Interviewer: The target is the 2,3-diphosphoglycerate-dependent phosphoglycerate mutase from Methylacidiphilum.

Target sequence: MGNLYLARHCKTAWNLEHRIQGRTDIPLCEIGIEEAKTNIGLLEALKIGKIYSSPLIRGRQTAAIYATALHVPYETRDGLLEIDMGEWEGKTILELSAQVPSLYLQWIEDPRNVPLVPGSKEDVFRAQRRILSTIFAIYKENDEQKNVLVIIHKYIGSLLRCALQGLELTHFKKEIIETTLPQNLSIVSSEFIEKCLSNC

Starting antibody Fv: VH: EVQLVESGGSVVQPGRALRLSCAASGITDKYDVMYWVRQAPGKGLEWLGVINGKRKKTYYADSVKGRFTISRDNSKNTLYLQMNSLRIEDTAVYYCAKKIIGSDVVDIIQFVWGQGTTVTVSS VL: QSVLTQPRSVSGSPGQSVTISCTGTSSDVKKLGAASWYQQHPGKAPKFMIYDNDFRLSGVPDRFSGSKSGNTASLIISGLQAEDEADYYCSSLGENGAKVFGGGTQLTVL

Folding the sequences together gives this model.
Amino acid sequence: MGNLYLARHCKTAWNLEHRIQGRTDIPLCEIGIEEAKTNIGLLEALKIGKIYSSPLIRGRQTAAIYATALHVPYETRDGLLEIDMGEWEGKTILELSAQVPSLYLQWIEDPRNVPLVPGSKEDVFRAQRRILSTIFAIYKENDEQKNVLVIIHKYIGSLLRCALQGLELTHFKKEIIETTLPQNLSIVSSEFIEKCLSNC
Amino acid sequence: EVQLVESGGSVVQPGRALRLSCAASGITDKYDVMYWVRQAPGKGLEWLGVINGKRKKTYYADSVKGRFTISRDNSKNTLYLQMNSLRIEDTAVYYCAKKIIGSDVVDIIQFVWGQGTTVTVSS
Amino acid sequence: QSVLTQPRSVSGSPGQSVTISCTGTSSDVKKLGAASWYQQHPGKAPKFMIYDNDFRLSGVPDRFSGSKSGNTASLIISGLQAEDEADYYCSSLGENGAKVFGGGTQLTVL
């Protein structure tokens, strides 16, 4: 596989409202569509050959805009789903942070403090193995000359970045993927990802 | 409100050249993508090629690569298909189509077809 | 020799459901990517119905739906009506940037 790029999906209404989305299937808003159009010029320079996204509508819509403009194939992977945020979905970060004690604030500093978000079906360790396994599969299925773009979610992206950099999850907050601009991960080999998976 | 009108179809002899035009009405978007597709009598759809908006990046089907050239004049909002070395099997209705990245959250991707122009290659 | 295989024809009675399949069968297509579906009535230009496997365009009736499982995309038409009688094409994008159409499926409404 050539270069692998990560980019967050473009904005939804819940992004503008600072609401936790998780597995809730919120589509792009008009600002997000215009944001995606603005990003196309940068992506053209990267010579992307294939795009992957989660099956959530906000990821699929972002990928559809890019795949259309770049004239490249696109597909979804369930393994790219955001973290299951359970009972936090639909609540604002302000509401969650105002709780005393706030499980959200403990979680954002280190998700091991709340390894299973209330109402979630997936603990943080399972989520981290899921994203690593998915990226490994993407590495293996693409040839050495093809550049790949993965449309990723904010929090699952942090779990991935922590693992790939050998960082403890105390770095989770700092490693959150906020930008919709592409980030290059091409220094990571499939052998390295496999090693990361065996250490989980 | 985007409309496409093809023109230039005619009856020509094998080995000759022909240029088709596709006039698009409406606002040109930098990232809109335009296609040529043909349909031989009684047959299915065959994609011929694509051109990316202002970047003019092109891709061609193997069946026409080297013989057909797609170009675009953005100042006239017009797509062209230059067909050289025409063969009897190039006889078809030729459609242009435009894929539009919209701003409507319901129809983020739109696709508009022209009505087609007929090319007949016969001796 | 289409790289996307569709049944030549399908039929159904009004009110029934029919499914049209689209399967990648060429070594040039390792896995079927995002599929689009087109409807064509005789003598008319094709009409874009569904993209990205299941995103239905506005103005397309709810009885049309799409799905994908593995290397097969499907167009499902429930509550079949006489006006649904048409040819249906799937398409996907190949590695070389070429759009690939299936061979088409003729739907007959009995």

Designer: All structures and outcomes here are computed, with each sequence change judged by its predicted interface rather than by measurement.

Interviewer: Numbering each chain sequentially, with H: for heavy, L: for light and no prefix for the target, what does H:Tyr31Phe do?

Designer: The variant ranks level with the starting design. This CDR-H1 residue rests against Ile40 and Ala69, and phenylalanine does the same, so the tyrosine hydroxyl seems dispensable here. Nearby, H:Tyr35 gains a hydrogen bond to His71, while H:Asp29 loses its salt bridge with Lys37 and H:Val33 leaves Thr68. The starting sequence remains the working design.

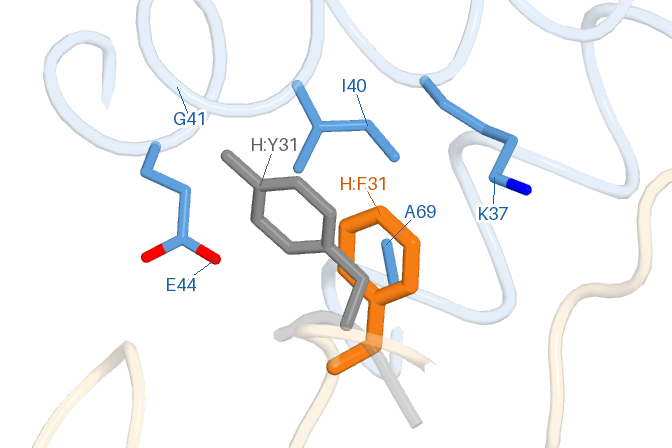
H:Tyr31Phe near Ile40 and Ala69, with the old side chain in gray, the new one in orange and target residues in blue. These views use one predicted model apiece and draw its polar contacts as dashes; the text follows the consensus of the predictions, so the two can differ.

Interviewer: What about L:Tyr51Pro, in the light-chain framework?

Designer: The modelled interface neither improves nor deteriorates. The tyrosine only grazes Ala64, and proline makes no lasting contact. Its neighbour L:Asp52 loses its salt bridge and backbone hydrogen bond with Arg60, and H:Val33 loses Thr68, but the backbone of H:Val105 gains a hydrogen bond to Gln61. These shifts may offset one another. The tyrosine stays.

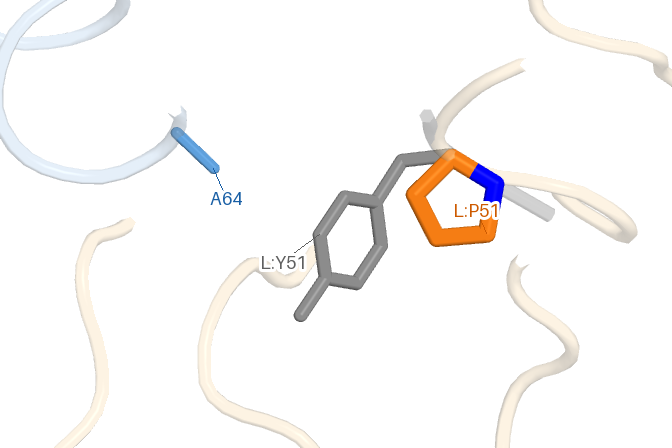
L:Tyr51Pro beside Ala64.

Interviewer: How does H:Ile109Trp fare in CDR-H3?

Designer: Computed binding drops sharply, and the antibody can no longer be placed on the target with confidence. Isoleucine sits against Ala64 and Thr68, a turn apart on a target helix. Those small residues let the loop come close, and a bulky indole probably has too little room. The substitution is discarded.

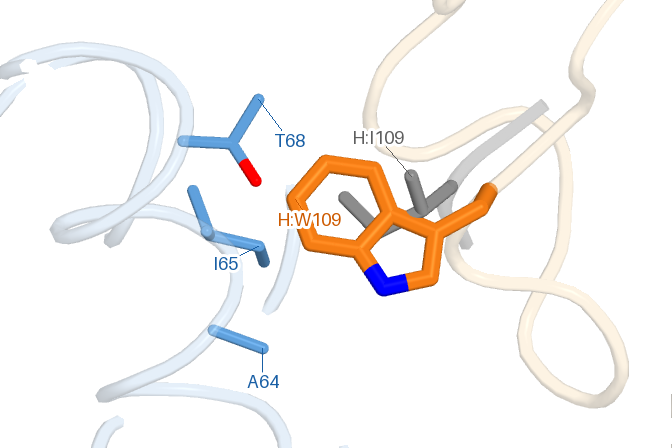
H:Ile109Trp with Ala64, Ile65 and Thr68.

Interviewer: And a smaller residue there, H:Ile109Val?

Designer: It scores below the working design, though the loss is less severe than with tryptophan. Valine keeps the branched, nonpolar shape and still touches Ala64, but with one carbon fewer it no longer reaches Thr68. Together, the two trials suggest a closely fitted site where isoleucine spans both residues without crowding them, so it is retained.

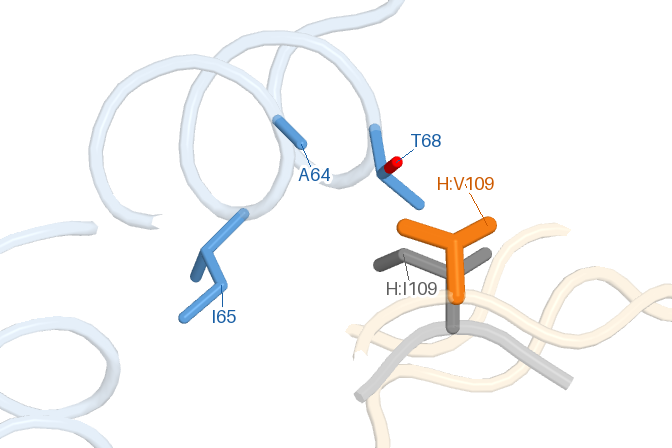
H:Ile109Val against the helix bearing Ala64, Ile65 and Thr68.

Interviewer: What happens with H:Val105Trp, in the same loop?

Designer: The modelled interface deteriorates badly, leaving no reliable binding arrangement. Valine nestles against Cys29, Glu30 and Ile33, where a target loop runs into a helix. Tryptophan may be too large for that spot, or may change the shape of CDR-H3, but the uncertain structure cannot tell us which. Valine stays.

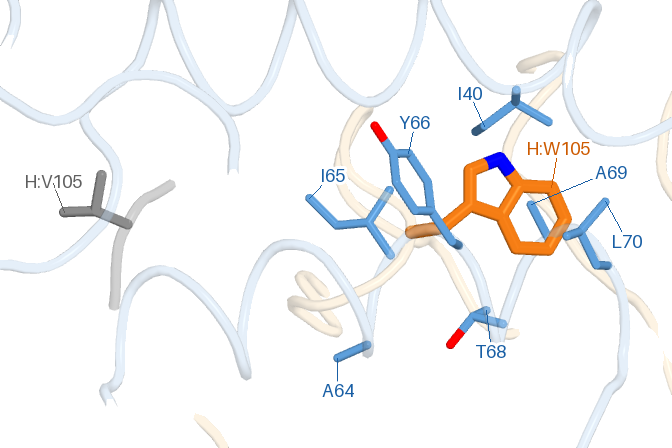
H:Val105Trp laid onto the earlier design's pose, with target residues including Ile40, Ile65, Tyr66 and Ala69.

Interviewer: In CDR-L3, what is the effect of L:Leu93Arg?

Designer: That is expected to reduce affinity greatly, and the prediction fails to settle on a docked position. Leucine lies across His71, Val72 and Pro73, a target loop offering rings and hydrocarbon surface. Arginine brings a longer side chain with a charged tip, which is probably costly to shield from water there. The working design keeps leucine.

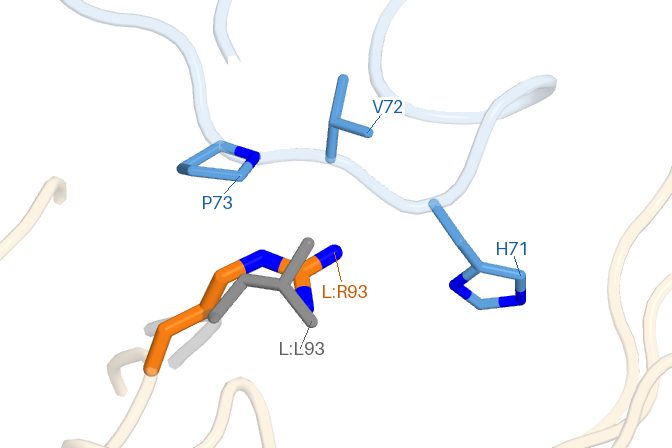
L:Leu93Arg beside His71, Val72 and Pro73.

Interviewer: How does L:Phe55His compare, in CDR-L2?

Designer: It ranks far lower, with no trustworthy model of the complex. Phenylalanine covers Ile57, Arg60 and Gln61, and both of the polar residues have hydrocarbon stems that a ring can lean on. Histidine is also aromatic, but smaller and much more polar. I infer that this patch needs a hydrophobic face as well as a flat one, and phenylalanine is kept.

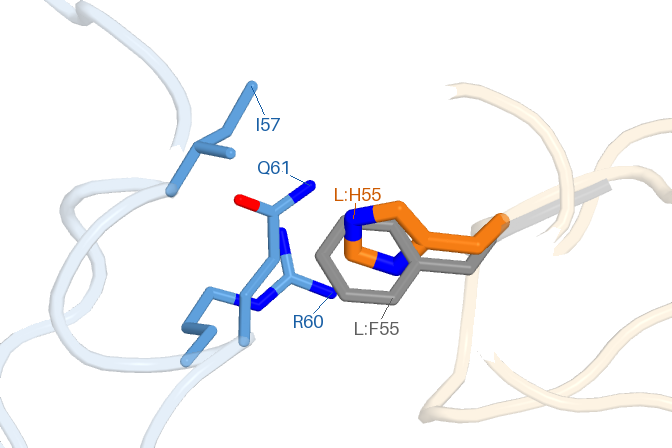
L:Phe55His overlaid on the earlier design's pose, next to Ile57, Arg60 and Gln61.

Interviewer: What does H:Lys54Arg do in CDR-H2?

Designer: The modelled interface improves. Lysine has no consistent contact with the target, whereas arginine lies against Glu44 and forms a salt bridge with it. Both are positive, so the gain probably comes from geometry: arginine reaches slightly farther, and its broad guanidinium group pairs well with a carboxylate. H:Lys54Arg joins the working design.

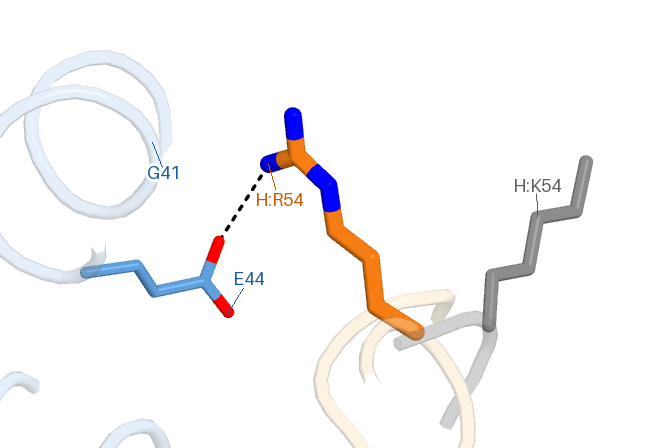
H:Lys54Arg near Gly41 and Glu44.

Interviewer: With that arginine in place, what about H:Tyr31Trp?

Designer: Computed binding is essentially unchanged. Tryptophan retains the tyrosine's contacts with Ile40 and Ala69 and extends along the helix to Gly41 and Glu44. There is evidently room for a larger ring, but the contacts don't explain why the extra coverage brings no benefit. Tyrosine remains.

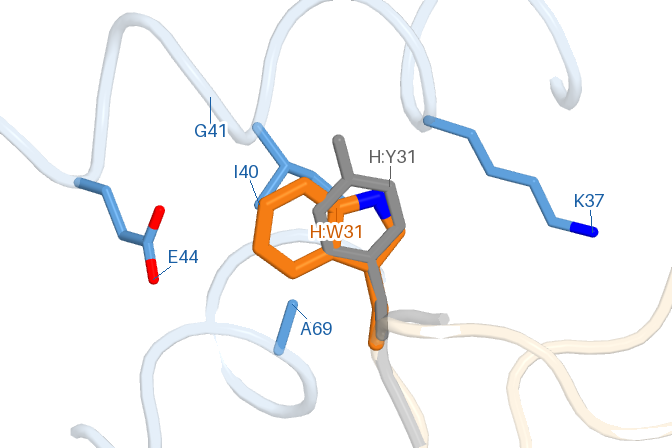
H:Tyr31Trp with Lys37, Ile40, Gly41, Glu44 and Ala69.

Interviewer: Back in CDR-H3, how does H:Gly102Asp turn out?

Designer: It scores far below the working design, and the antibody's placement becomes uncertain. Glycine hydrogen-bonds to Lys37 through its backbone. An aspartate near a lysine might look attractive, but glycine allows tight approaches and backbone angles that other residues tolerate poorly. Losing that freedom could outweigh any charge attraction. The aspartate is not carried forward.

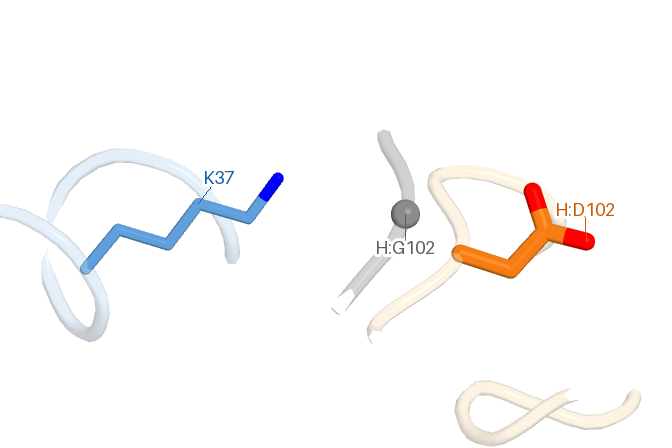
H:Gly102Asp beside Lys37.

Interviewer: And its neighbour, with H:Ile101Thr?

Designer: Computed binding goes down steeply, and no dependable pose emerges. Isoleucine lies between two target helices, touching Lys37 on one and Ile65, Thr68 and Ala69 on the other, while its backbone hydrogen-bonds to Lys37. Threonine is similarly branched, but it is shorter and carries a hydroxyl. It probably underfills this largely nonpolar site while putting a polar group into it. Isoleucine stays.

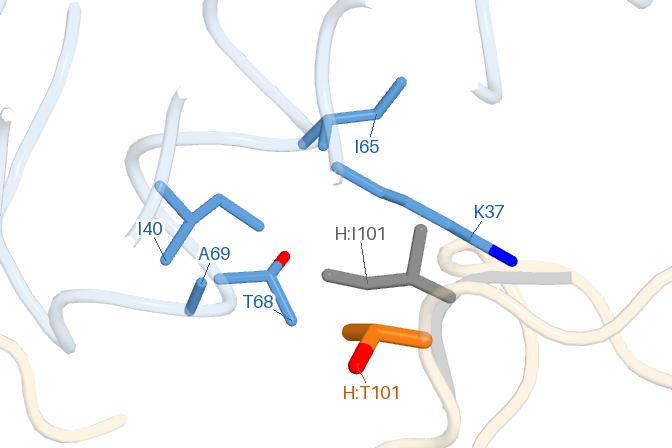
H:Ile101Thr superimposed on the earlier design's pose, among Lys37, Ile40, Ile65, Thr68 and Ala69.

Interviewer: What comes of L:Gly97Asn in CDR-L3?

Designer: This substitution is expected to enhance affinity. Glycine already hydrogen-bonds to His71 through its own backbone. Asparagine preserves that bond and adds one from its side chain to the backbone of His71, plausibly with its amide donating to the carbonyl oxygen. H:Ile101 stops packing against Lys37, but the design comes out ahead. The working design now carries both H:Lys54Arg and L:Gly97Asn.

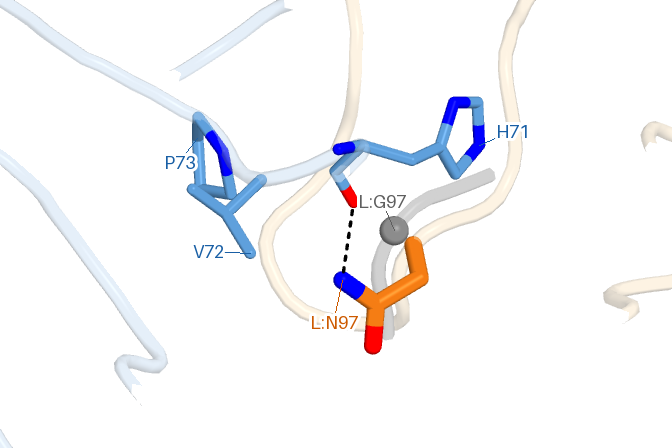
L:Gly97Asn alongside His71, Val72 and Pro73.

Interviewer: What if that position changes again, with L:Asn97Glu?

Designer: The variant ranks much lower than the working design. The bond from the antibody's backbone to His71 survives, and H:Ile101 regains Lys37, but the side-chain hydrogen bond disappears. A charged glutamate cannot donate a hydrogen bond as asparagine can. Glycine lacks that bond too, so the size of the drop hints at a further cost, perhaps a longer, negative side chain pressed near backbone oxygens. Asparagine is retained.

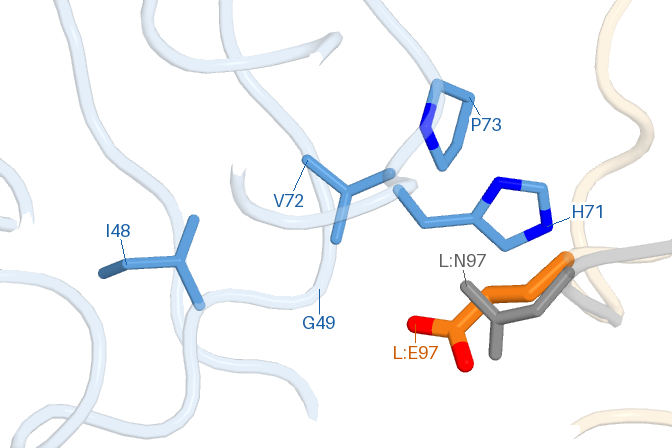
L:Asn97Glu with Ile48, Gly49, His71, Val72 and Pro73.

Interviewer: How about H:Ile108Leu in CDR-H3?

Designer: It scores on a par with the working design. Leucine covers the same Ile33, Gln61 and Ile65, suggesting that this site accepts either branching pattern at the same size. Elsewhere, H:Tyr35 comes against His71, H:Ile101 touches Lys37, and the backbone of H:Gly102 forms its Lys37 hydrogen bond again, while H:Val105 loses Glu30. With no net gain, isoleucine stays.

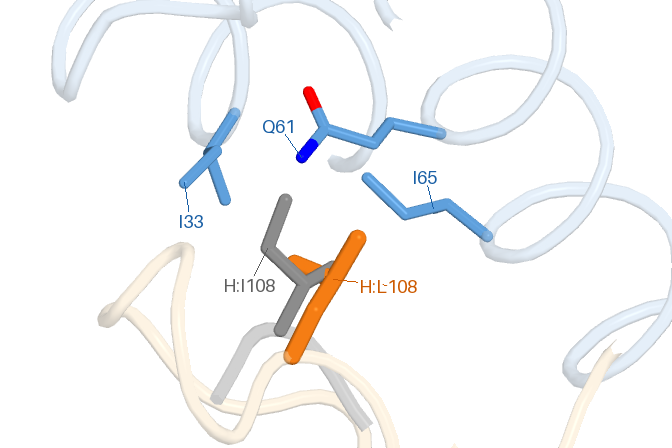
H:Ile108Leu against Ile33, Gln61 and Ile65.

Interviewer: And what does H:Tyr31Asn do?

Designer: Predicted affinity holds roughly steady. In the current working design, the tyrosine touches Ile40 and Gly41 and hydrogen-bonds to the Gly41 backbone. Asparagine keeps only Ile40, while H:Val33 picks up Ala69 and H:Arg54 packs against Glu44. Since phenylalanine, tryptophan and asparagine all make little difference, this position seems to depend on neither a ring nor a hydroxyl. The tyrosine is left in place.

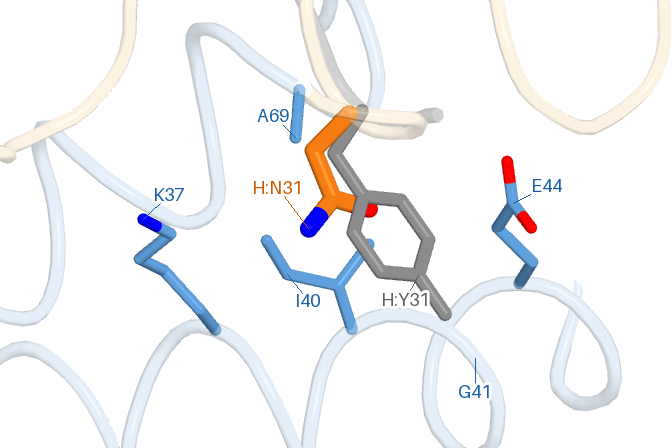
H:Tyr31Asn near Lys37, Ile40, Gly41, Glu44 and Ala69.

Interviewer: Which design is best overall?

Designer: The one combining H:Lys54Arg and L:Gly97Asn. It ranks far above the starting design, and its interface is predicted with confidence.

Final sequence: VH: EVQLVESGGSVVQPGRALRLSCAASGITDKYDVMYWVRQAPGKGLEWLGVINGRRKKTYYADSVKGRFTISRDNSKNTLYLQMNSLRIEDTAVYYCAKKIIGSDVVDIIQFVWGQGTTVTVSS VL: QSVLTQPRSVSGSPGQSVTISCTGTSSDVKKLGAASWYQQHPGKAPKFMIYDNDFRLSGVPDRFSGSKSGNTASLIISGLQAEDEADYYCSSLGENNAKVFGGGTQLTVL

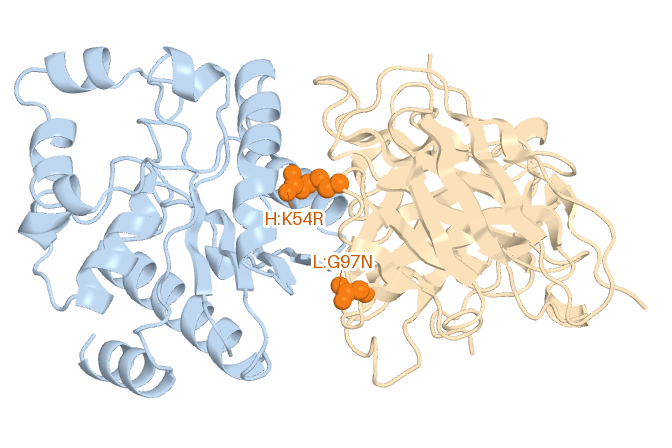
The whole final complex, with the target in pale blue, the antibody in pale orange and the side chains that differ from the start as orange spheres.

Interviewer: So what does this target want from a binder?

Designer: The predictions favor closely fitted nonpolar side chains at the heart of the interface. In CDR-H3, that means isoleucine at H:101 against Ile65, Thr68 and Ala69, isoleucine at H:109 across Ala64 and Thr68, and valine at H:105 by Cys29, Glu30 and Ile33. Either isoleucine or leucine serves at H:108. The light chain contributes phenylalanine at L:55 over Ile57, Arg60 and Gln61, and leucine at L:93 along His71 to Pro73.

Around that core, they favor polar groups with a well-placed partner: arginine at H:54 for Glu44, and asparagine at L:97 for the His71 backbone. The final model also pairs H:Asp29 with Lys37, L:Asp52 and L:Asp54 with Arg60, and L:Glu95 with Lys50 and Lys146, although no trial substitutes those residues. Position H:31 is tolerant, and offers no gain from any residue tried.

They disfavor tryptophan at H:105 or H:109, shortening H:109 to valine, and polar or charged replacements at H:101, L:55 and L:93. They also weigh against aspartate in place of H:Gly102 and glutamate at L:97. On this surface, the models reward keeping the hydrophobic fit intact and adding a salt bridge or hydrogen bond where a partner is already within reach.